Side-chain replacements in a minibinder against an Imm30 protein

The target was an Immunity protein 30 domain-containing protein from Pseudomonadota.

Target sequence: MDATYDHCLADLRREIETGGARPAVIDIAVNDLLEERRERLPSDLLSLLTDSAEYDEDMFSLIHTAETYDDIAYVRALLTVFPQLVSSSPRWASIVLMRVLNNPLTQAEMVVQLRTASAASKDATREMCDRINSVSPEFLSKTVPVTLTASE

Starting binder: RRRRWRLSFRQRQRVLEKVGYSSDSSREEIAAAILEVAEEDGDEISREDLEDYVIYIMLLLLDFE

Co-folded model of the target and the binder:
Amino acid sequence: MDATYDHCLADLRREIETGGARPAVIDIAVNDLLEERRERLPSDLLSLLTDSAEYDEDMFSLIHTAETYDDIAYVRALLTVFPQLVSSSPRWASIVLMRVLNNPLTQAEMVVQLRTASAASKDATREMCDRINSVSPEFLSKTVPVTLTASE
Amino acid sequence: RRRRWRLSFRQRQRVLEKVGYSSDSSREEIAAAILEVAEEDGDEISREDLEDYVIYIMLLLLDFE
Repeated sequence: MDATYDHCLADLRREIETGGARPAVIDIAVNDLLEERRERLPSDLLSLLTDSAEYDEDMFSLIHTAETYDDIAYVRALLTVFPQLVSSSPRWASIVLMRVLNNPLTQAEMVVQLRTASAASKDATREMCDRINSVSPEFLSKTVPVTLTASE
Repeated sequence: RRRRWRLSFRQRQRVLEKVGYSSDSSREEIAAAILEVAEEDGDEISREDLEDYVIYIMLLLLDFE
């Protein structure tokens, strides 16, 4: 009868990990979770990102939904999960970070929050900035403010 | 908030094919490939989404190396 947040989240996790990762099912589950309006949702969704995913649109469903939260909440969630995400799924970690860097307002918020972030969050951020820079030197103007703040 | 445009798996594969799976592909070449695939399918892409997907393809091509 009642679907709780934790039940919906467990169903989403199961679908991603063992259920075939069907895009329509994931889209419905993500929308159901968003309707609960929980502050924890961005971090829960980002924690489900996996480099093992067959369908990239499933990962973008998670990312796009987390991004609907305001930048303060989104960046807080990202920095919280980032050490684990970098360890388990560096490809999606780099994609998520680059999406932040490509949005000036979100990037500015990340610089603010990095000043007081954990050492683990700062280390993970520097690691992924190095990965992004390896793609092209043109990204240095976007990574440098974040890398410098993460080195303080 | 409504779902933003997503590059589907088949569309991604077509983009990669157009750039020859080459990590030497420029941002301009990748953007043109994405726009061409979207046009072929009748999709519309915002400038913001295009820029984000160009970067995603660049990162993906690095992983093929």

None of these binders was made or assayed, so every structure and outcome is a computed prediction.

1. We began by changing the binder's R to T at position 12 and D to N at position 63. R12 had formed a salt bridge with target D56, and D63 with target R91 and R131. The mutant was a far poorer predicted binder, with no reliable placement on the target. Neutralizing D63 beside two arginines may have been costly, though the replacements could not be judged separately.

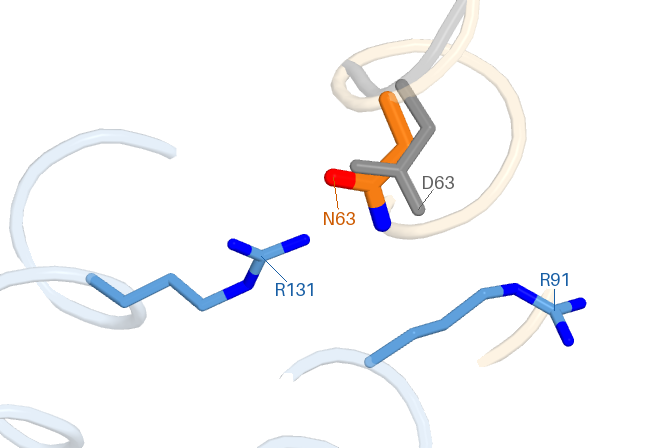
D to N at position 63 on the starting pose, near target R91 and R131, with the old side chain gray, the new one orange and target residues blue. These views use one predicted model apiece and draw its polar contacts as dashes; some don't hold up in repeat predictions, and the text doesn't count them.

2. Next came F to K at position 9 and L to R at position 62. F9 had rested on target Y55, its backbone hydrogen-bonded to E57, while L62 lay against target V135. Together they were predicted to boost binding greatly, and this mutant became the parent, the design to build on. K9 preserved both contacts, and R62 kept V135 while adding a salt bridge to target E138. Long, positive side chains probably suited these acidic surroundings, offering both a greasy stem and a charged tip.

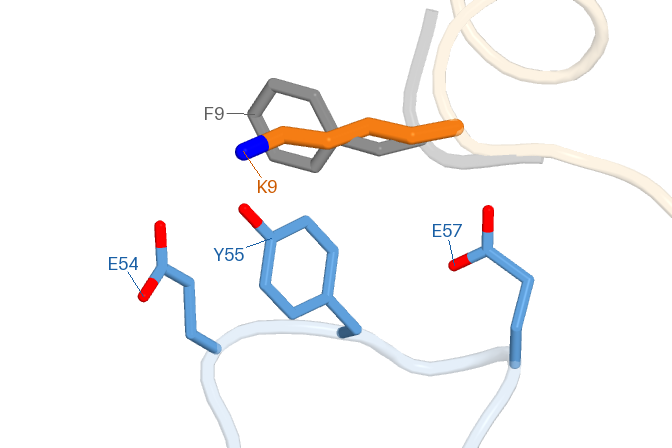
F to K at position 9, with target E54, Y55 and E57.

3. We changed R to S at position 1 and D to I at position 52. R1 had grazed target T68; D52 had paired with target R99 and hydrogen-bonded to N102. Predicted binding diminished sharply. I52 settled against target I95 and M98, the binder shifted, and its R6 and K9 lost contacts. The new hydrophobic packing apparently could not make up for the polar anchoring.

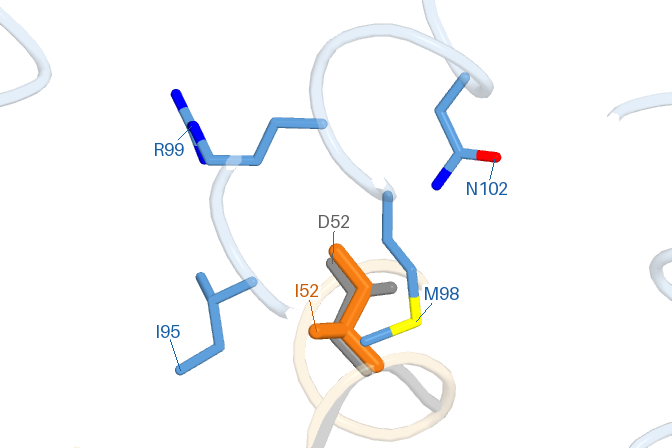
D to I at position 52 in the mutant's pose, with target I95, M98, R99 and N102.

4. This mutant combined R to D at position 1, R to L at 4, R to Y at 12 and R to M at 62. On the target, these arginines had respectively brushed T68, engaged H64 and E67, paired with D56, and contacted V135 and E138. It was a much poorer predicted binder, without a dependable pose. Removing so much positive charge opposite acidic residues was a plausible cause.

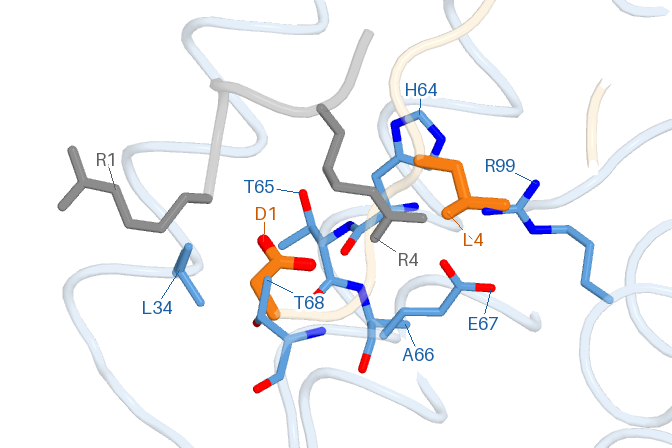
R to L at position 4 and R to D at position 1 on the parent's pose, near target H64, E67 and T68.

5. We tried R to N at position 6 with D to Q at position 52. R6 had formed a salt bridge with target D27, hydrogen-bonded to the E57 backbone and lain against F60 and H64; D52 had held target R99 and N102. The pair was predicted to diminish binding heavily, leaving the placement uncertain. Amides can hydrogen-bond, but presumably could not replace either charge pair.

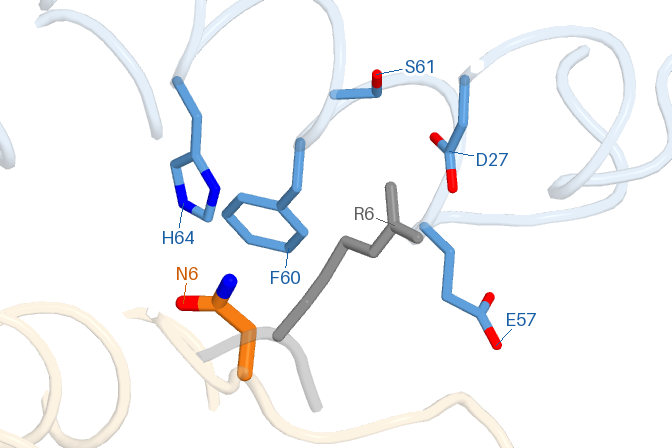
R to N at position 6 on the parent's pose, with target D27, E57, F60 and H64.

6. Here the replacements were R to N at position 4, Y to F at 53, R to L at 62 and F to H at 64. Their predecessors had touched, in order, target H64 and E67, F60, V135 and E138, and R91. A far poorer predicted binder resulted, with no convincing pose. The missing arginine salt bridges may have mattered, but neither aromatic change could be excluded.

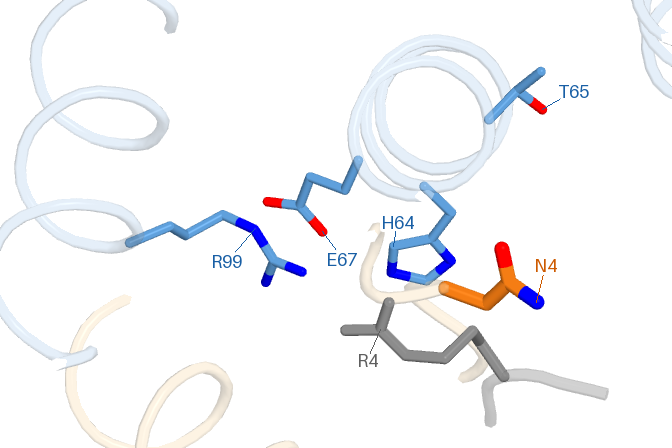
R to N at position 4 on the parent's pose, with target H64, E67 and R99.

7. We then made R to A at position 2 and S to A at position 8. R2 had no consistent partner, and S8 only skimmed target E57. These replacements were predicted to diminish binding greatly, and the mutant could not be placed reliably. The contacts did not explain why.

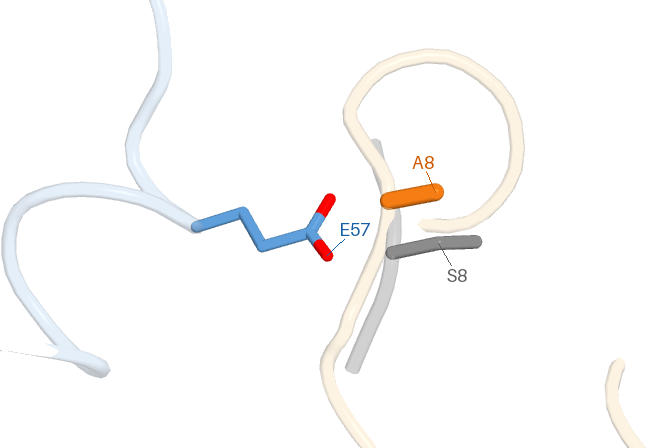
S to A at position 8, beside target E57.

8. Two binder loops were altered, with L to R at position 7 and F to W at position 64. L7 had brushed target E57, and F64 had leaned on target R91. The mutant was a much poorer predicted binder. R7 lay against target D56, E57 and F60 and made a backbone hydrogen bond with D56, but the binder moved, R4 lost its partners and W64 found none. The local gain seemed to come at the expense of other anchors.

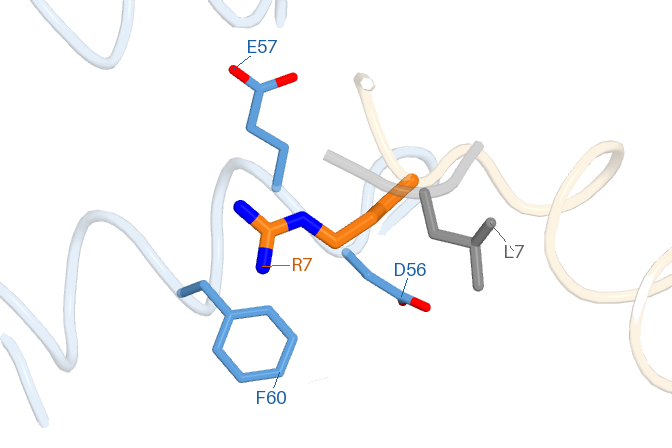
L to R at position 7 in the mutant's pose, with target D56, E57 and F60.

9. We paired R to L at position 6 with L to I at position 60. R6 had linked target D27, E57, F60 and H64, whereas L60 hardly reached target R91. Predicted binding diminished steeply, and no trustworthy pose emerged. Position 6 was the likelier cause, since leucine offers neither arginine's charge nor its side-chain hydrogen bonds.

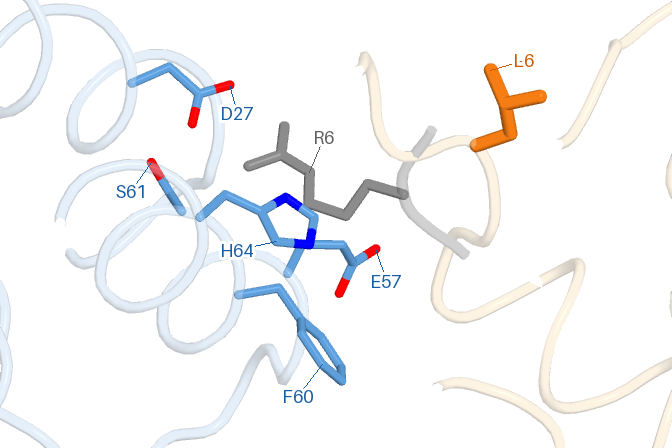
R to L at position 6 on the parent's pose, with target D27, E57, F60 and H64.

10. This mutant carried E to Q at position 51, R to K at 62, F to A at 64 and E to D at 65. E51 had grazed target N102, R62 had engaged target V135 and E138, F64 had touched target R91, and E65 had no steady partner. It was a far poorer predicted binder, of uncertain placement. Lysine kept the charge at 62, so the loss of arginine's shape or of the neighboring ring may have contributed.

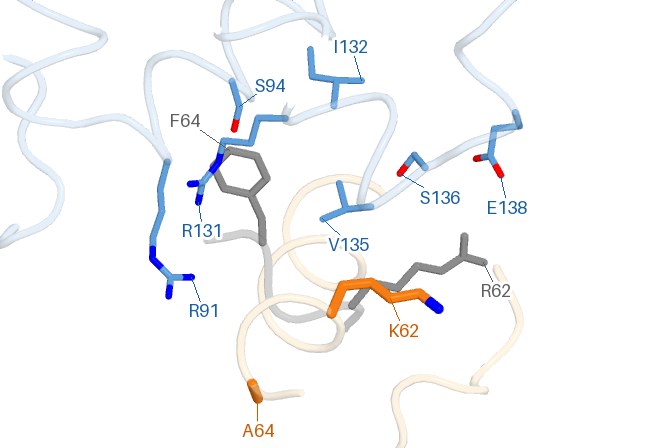
R to K at position 62 and F to A at position 64, near target R91, V135 and E138.

11. We changed E to S at position 48 and Y to I at position 56. E48 had just reached target N103; Y56 had hydrogen-bonded to target D56 while resting on F60 and I95. The pair was predicted to diminish binding severely, with no reliable pose. Isoleucine probably could not span the hydrophobic patch and the acid as tyrosine had.

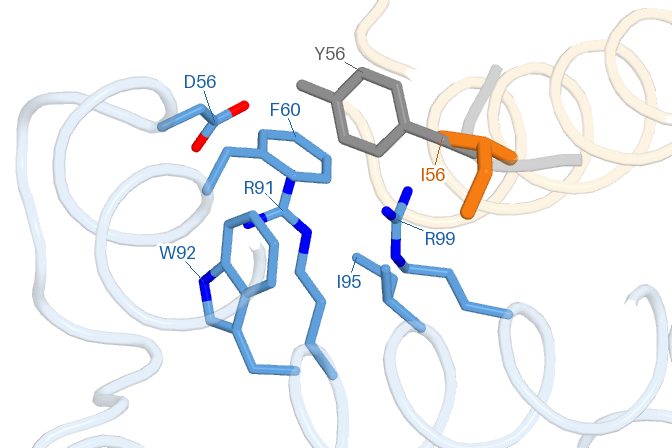
Y to I at position 56, with target D56, F60 and I95.

12. Next were L to V at position 7, Y to F at 56, L to V at 59 and F to A at 64. On the target, L7 had skimmed E57, Y56 had engaged D56, F60 and I95, L59 had nestled among S94, I95, M98 and V135, and F64 had met R91. This was a much poorer predicted binder. In a shifted pose, V7 contacted target D56, F56 still packed but made no hydrogen bond, V59 reached only target M98, and A64 lost contact. The smaller side chains likely underfilled the interface.

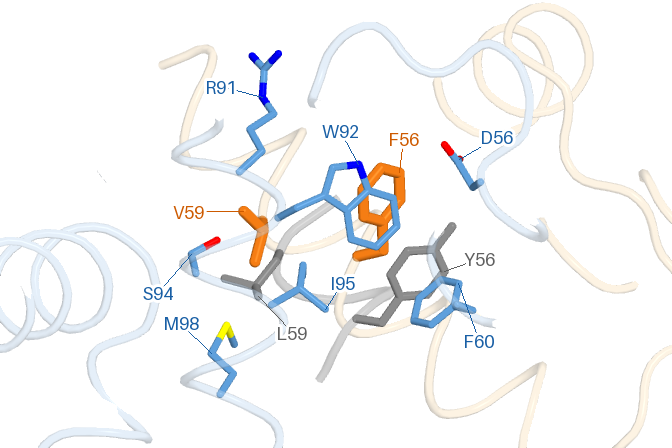
Y to F at position 56 and L to V at position 59, with target D56, W92, I95 and M98.

13. We combined W to F at position 5, R to I at 12, R to A at 27 and L to K at 60. W5 and L60 had only brushed target H64 and R91, respectively, while R12 and R27 had formed salt bridges with target D56 and E138. The set was predicted to boost binding, and all four replacements were carried into the new parent. F5 and I12 made only glancing contacts and A27 no steady one, but K60 took over the pairing with target D56, despite the nearby R91. Supplying that charge from the binder's main contact helix may have helped, though no replacement was isolated.

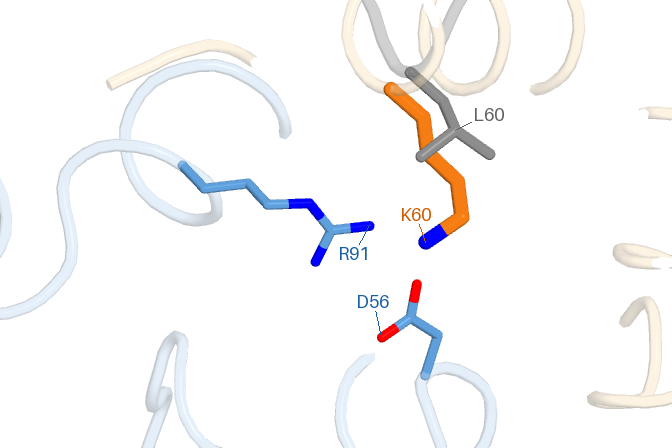
L to K at position 60, with target D56 and R91.

14. We made R to F at position 6 and E to D at position 65. R6 had held target D27, E57, F60 and H64, and the E65 backbone had hydrogen-bonded to target R131. Predicted binding diminished greatly. F6 rested on target E57, S61 and H64 without the salt bridge or hydrogen bond, and D65 lost contact. Packing alone seemed insufficient at position 6.

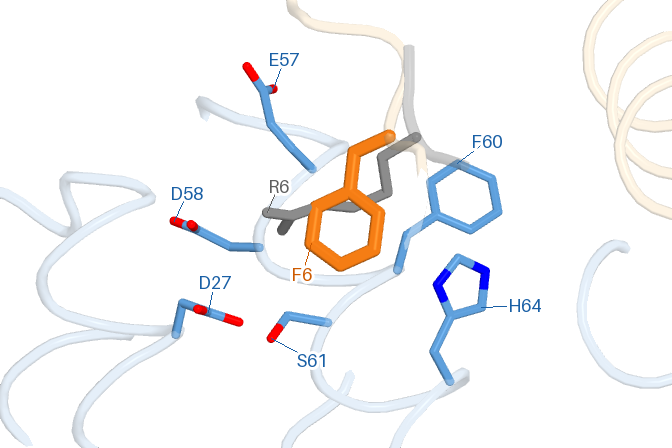
R to F at position 6, with target D27, E57, S61 and H64.

15. This mutant had R to E at position 1, K to L at 9, Y to F at 56 and K to P at 60. R1 had grazed target N31 and L34, K9 had engaged target E54, Y55 and E57, and both Y56 and K60 had bonded to target D56. It was a far poorer predicted binder, lacking a credible pose. Target D56 was left without either polar partner, and proline may also have distorted the helix.

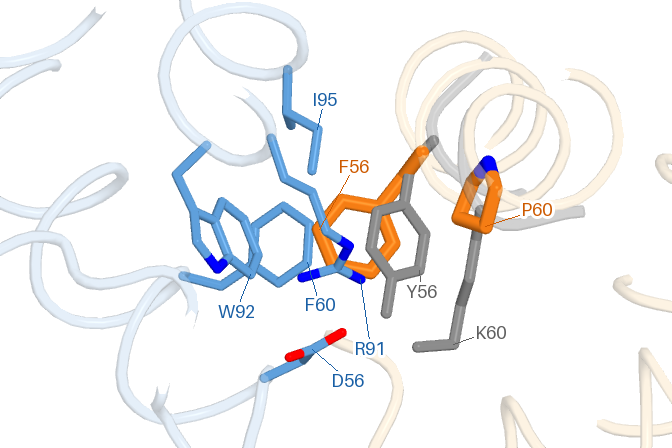
Y to F at position 56 and K to P at position 60 on the parent's pose, near target D56, F60 and R91.

16. We tried R to Q at position 4, R to N at 6, L to F at 59 and R to A at 62. The arginines had paired with target E67, D27 and E138, respectively, and L59 had sat against target S94, I95 and F139. The combination was predicted to diminish binding drastically, leaving no dependable placement. The lost salt bridges could have accounted for that, whether or not F59 fitted.

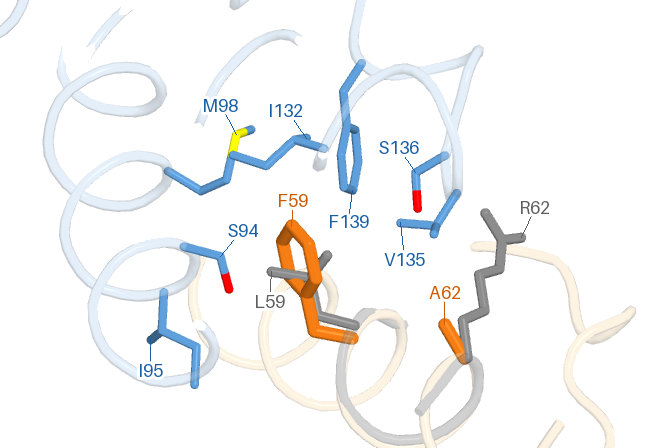
L to F at position 59 and R to A at position 62 on the parent's pose, near target I95, V135 and F139.

17. Then came I to L at position 55 and F to E at position 64. I55 had contacted target M98, N102 and F139; in this parent, F64 lay among target P90, S94, M128, R131, I132 and V135. The mutant was a much poorer predicted binder. The pose moved, L55 kept target M98 and F139, and E64 had no stable partner. That largely hydrophobic pocket probably suited a ring better than a carboxylate.

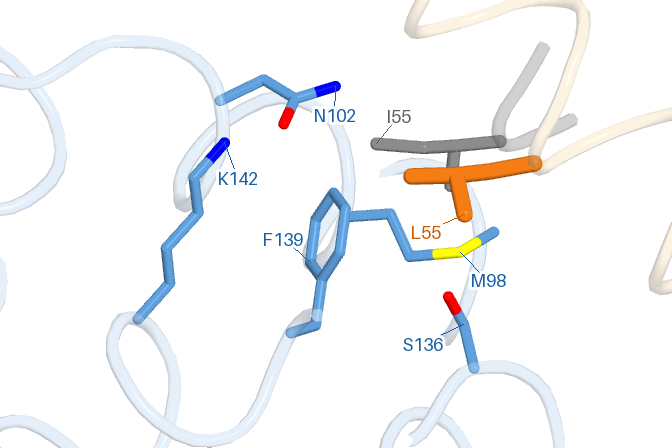
I to L at position 55, with target M98, N102 and F139.

18. We changed R to H at position 6, D to F at 52, I to F at 55 and R to Q at 62. R6, D52 and R62 had paired with target D27, R99 and E138, respectively, and I55 had rested on target M98, N102 and F139. This was a poorer predicted binder. Both new phenylalanines packed broadly around target I95 and M98, but the binder shifted, H6 and R4 disengaged, and Q62 touched only target V135. The extra packing may have partly offset the lost salt bridges.

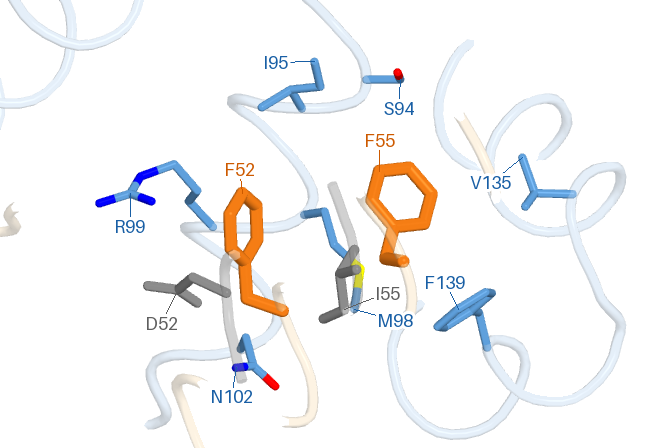
I to F at position 55 and D to F at position 52, with target I95, M98, R99 and F139.

19. This mutant combined R to M at position 6, I to H at 12, E to Q at 51 and Y to L at 53. R6 had held target D27, E57, F60 and H64, I12 and E51 had skimmed target D56 and N102, and Y53 had leaned on target F60. Predicted binding diminished sharply. H12 and Q51 remained peripheral, L53 lost contact, and M6 kept only target F60 and H64. Methionine apparently mimicked arginine's stem but could not stand in for its charged tip.

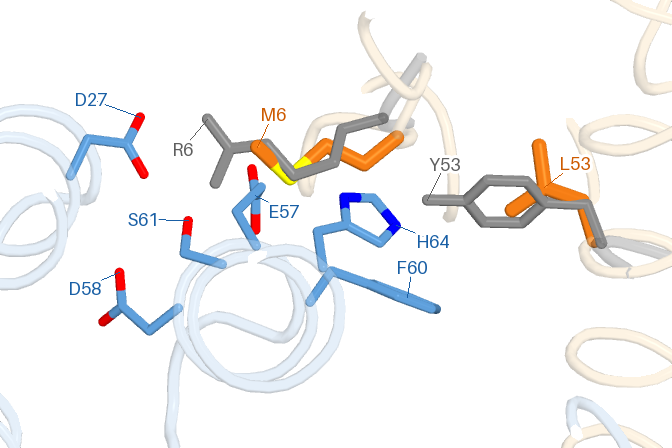
R to M at position 6 and Y to L at position 53, with target D27, E57, F60 and H64.

The best design overall was mutant 13, which also carried the replacements of mutant 2. It was a far better predicted binder than the starting design, with a confidently modelled interface.

Final binder: RRRRFRLSKRQIQRVLEKVGYSSDSSAEEIAAAILEVAEEDGDEISREDLEDYVIYIMLKLRDFE

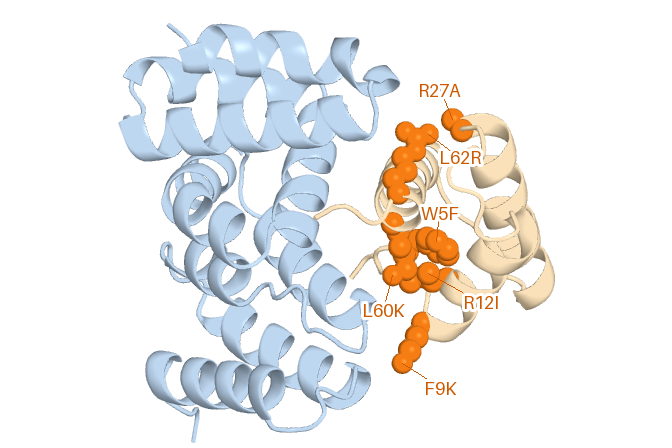
The final complex, with the target pale blue, the binder pale orange and side chains that differ from the start as orange spheres.

The predictions favored a hydrophobic center held in place by complementary charges. In the center, the binder's Y53, I55, Y56, M58 and L59 covered target F60, I95, M98 and F139, with the Y56 hydroxyl reaching target D56. The binder's F64 added a ring in the pocket by target M128, I132 and V135. Around these, the predictions favored positive side chains: R4 for target E67, R6 for D27, K9 for E54, K60 for D56 and R62 for E138. Position 52 called for an acid, facing target R99 and N102.

Since replacements always came in groups, these preferences remained inferences. The most consistent was arginine at position 6, as every mutant lacking it was a poorer predicted binder, whereas the arginines at 12 and 27 could be given up once K60 was present. The predictions argued against trading the anchoring salt bridges for hydrophobic bulk, shrinking Y56 or L59, replacing F64, or putting proline in the contact helix.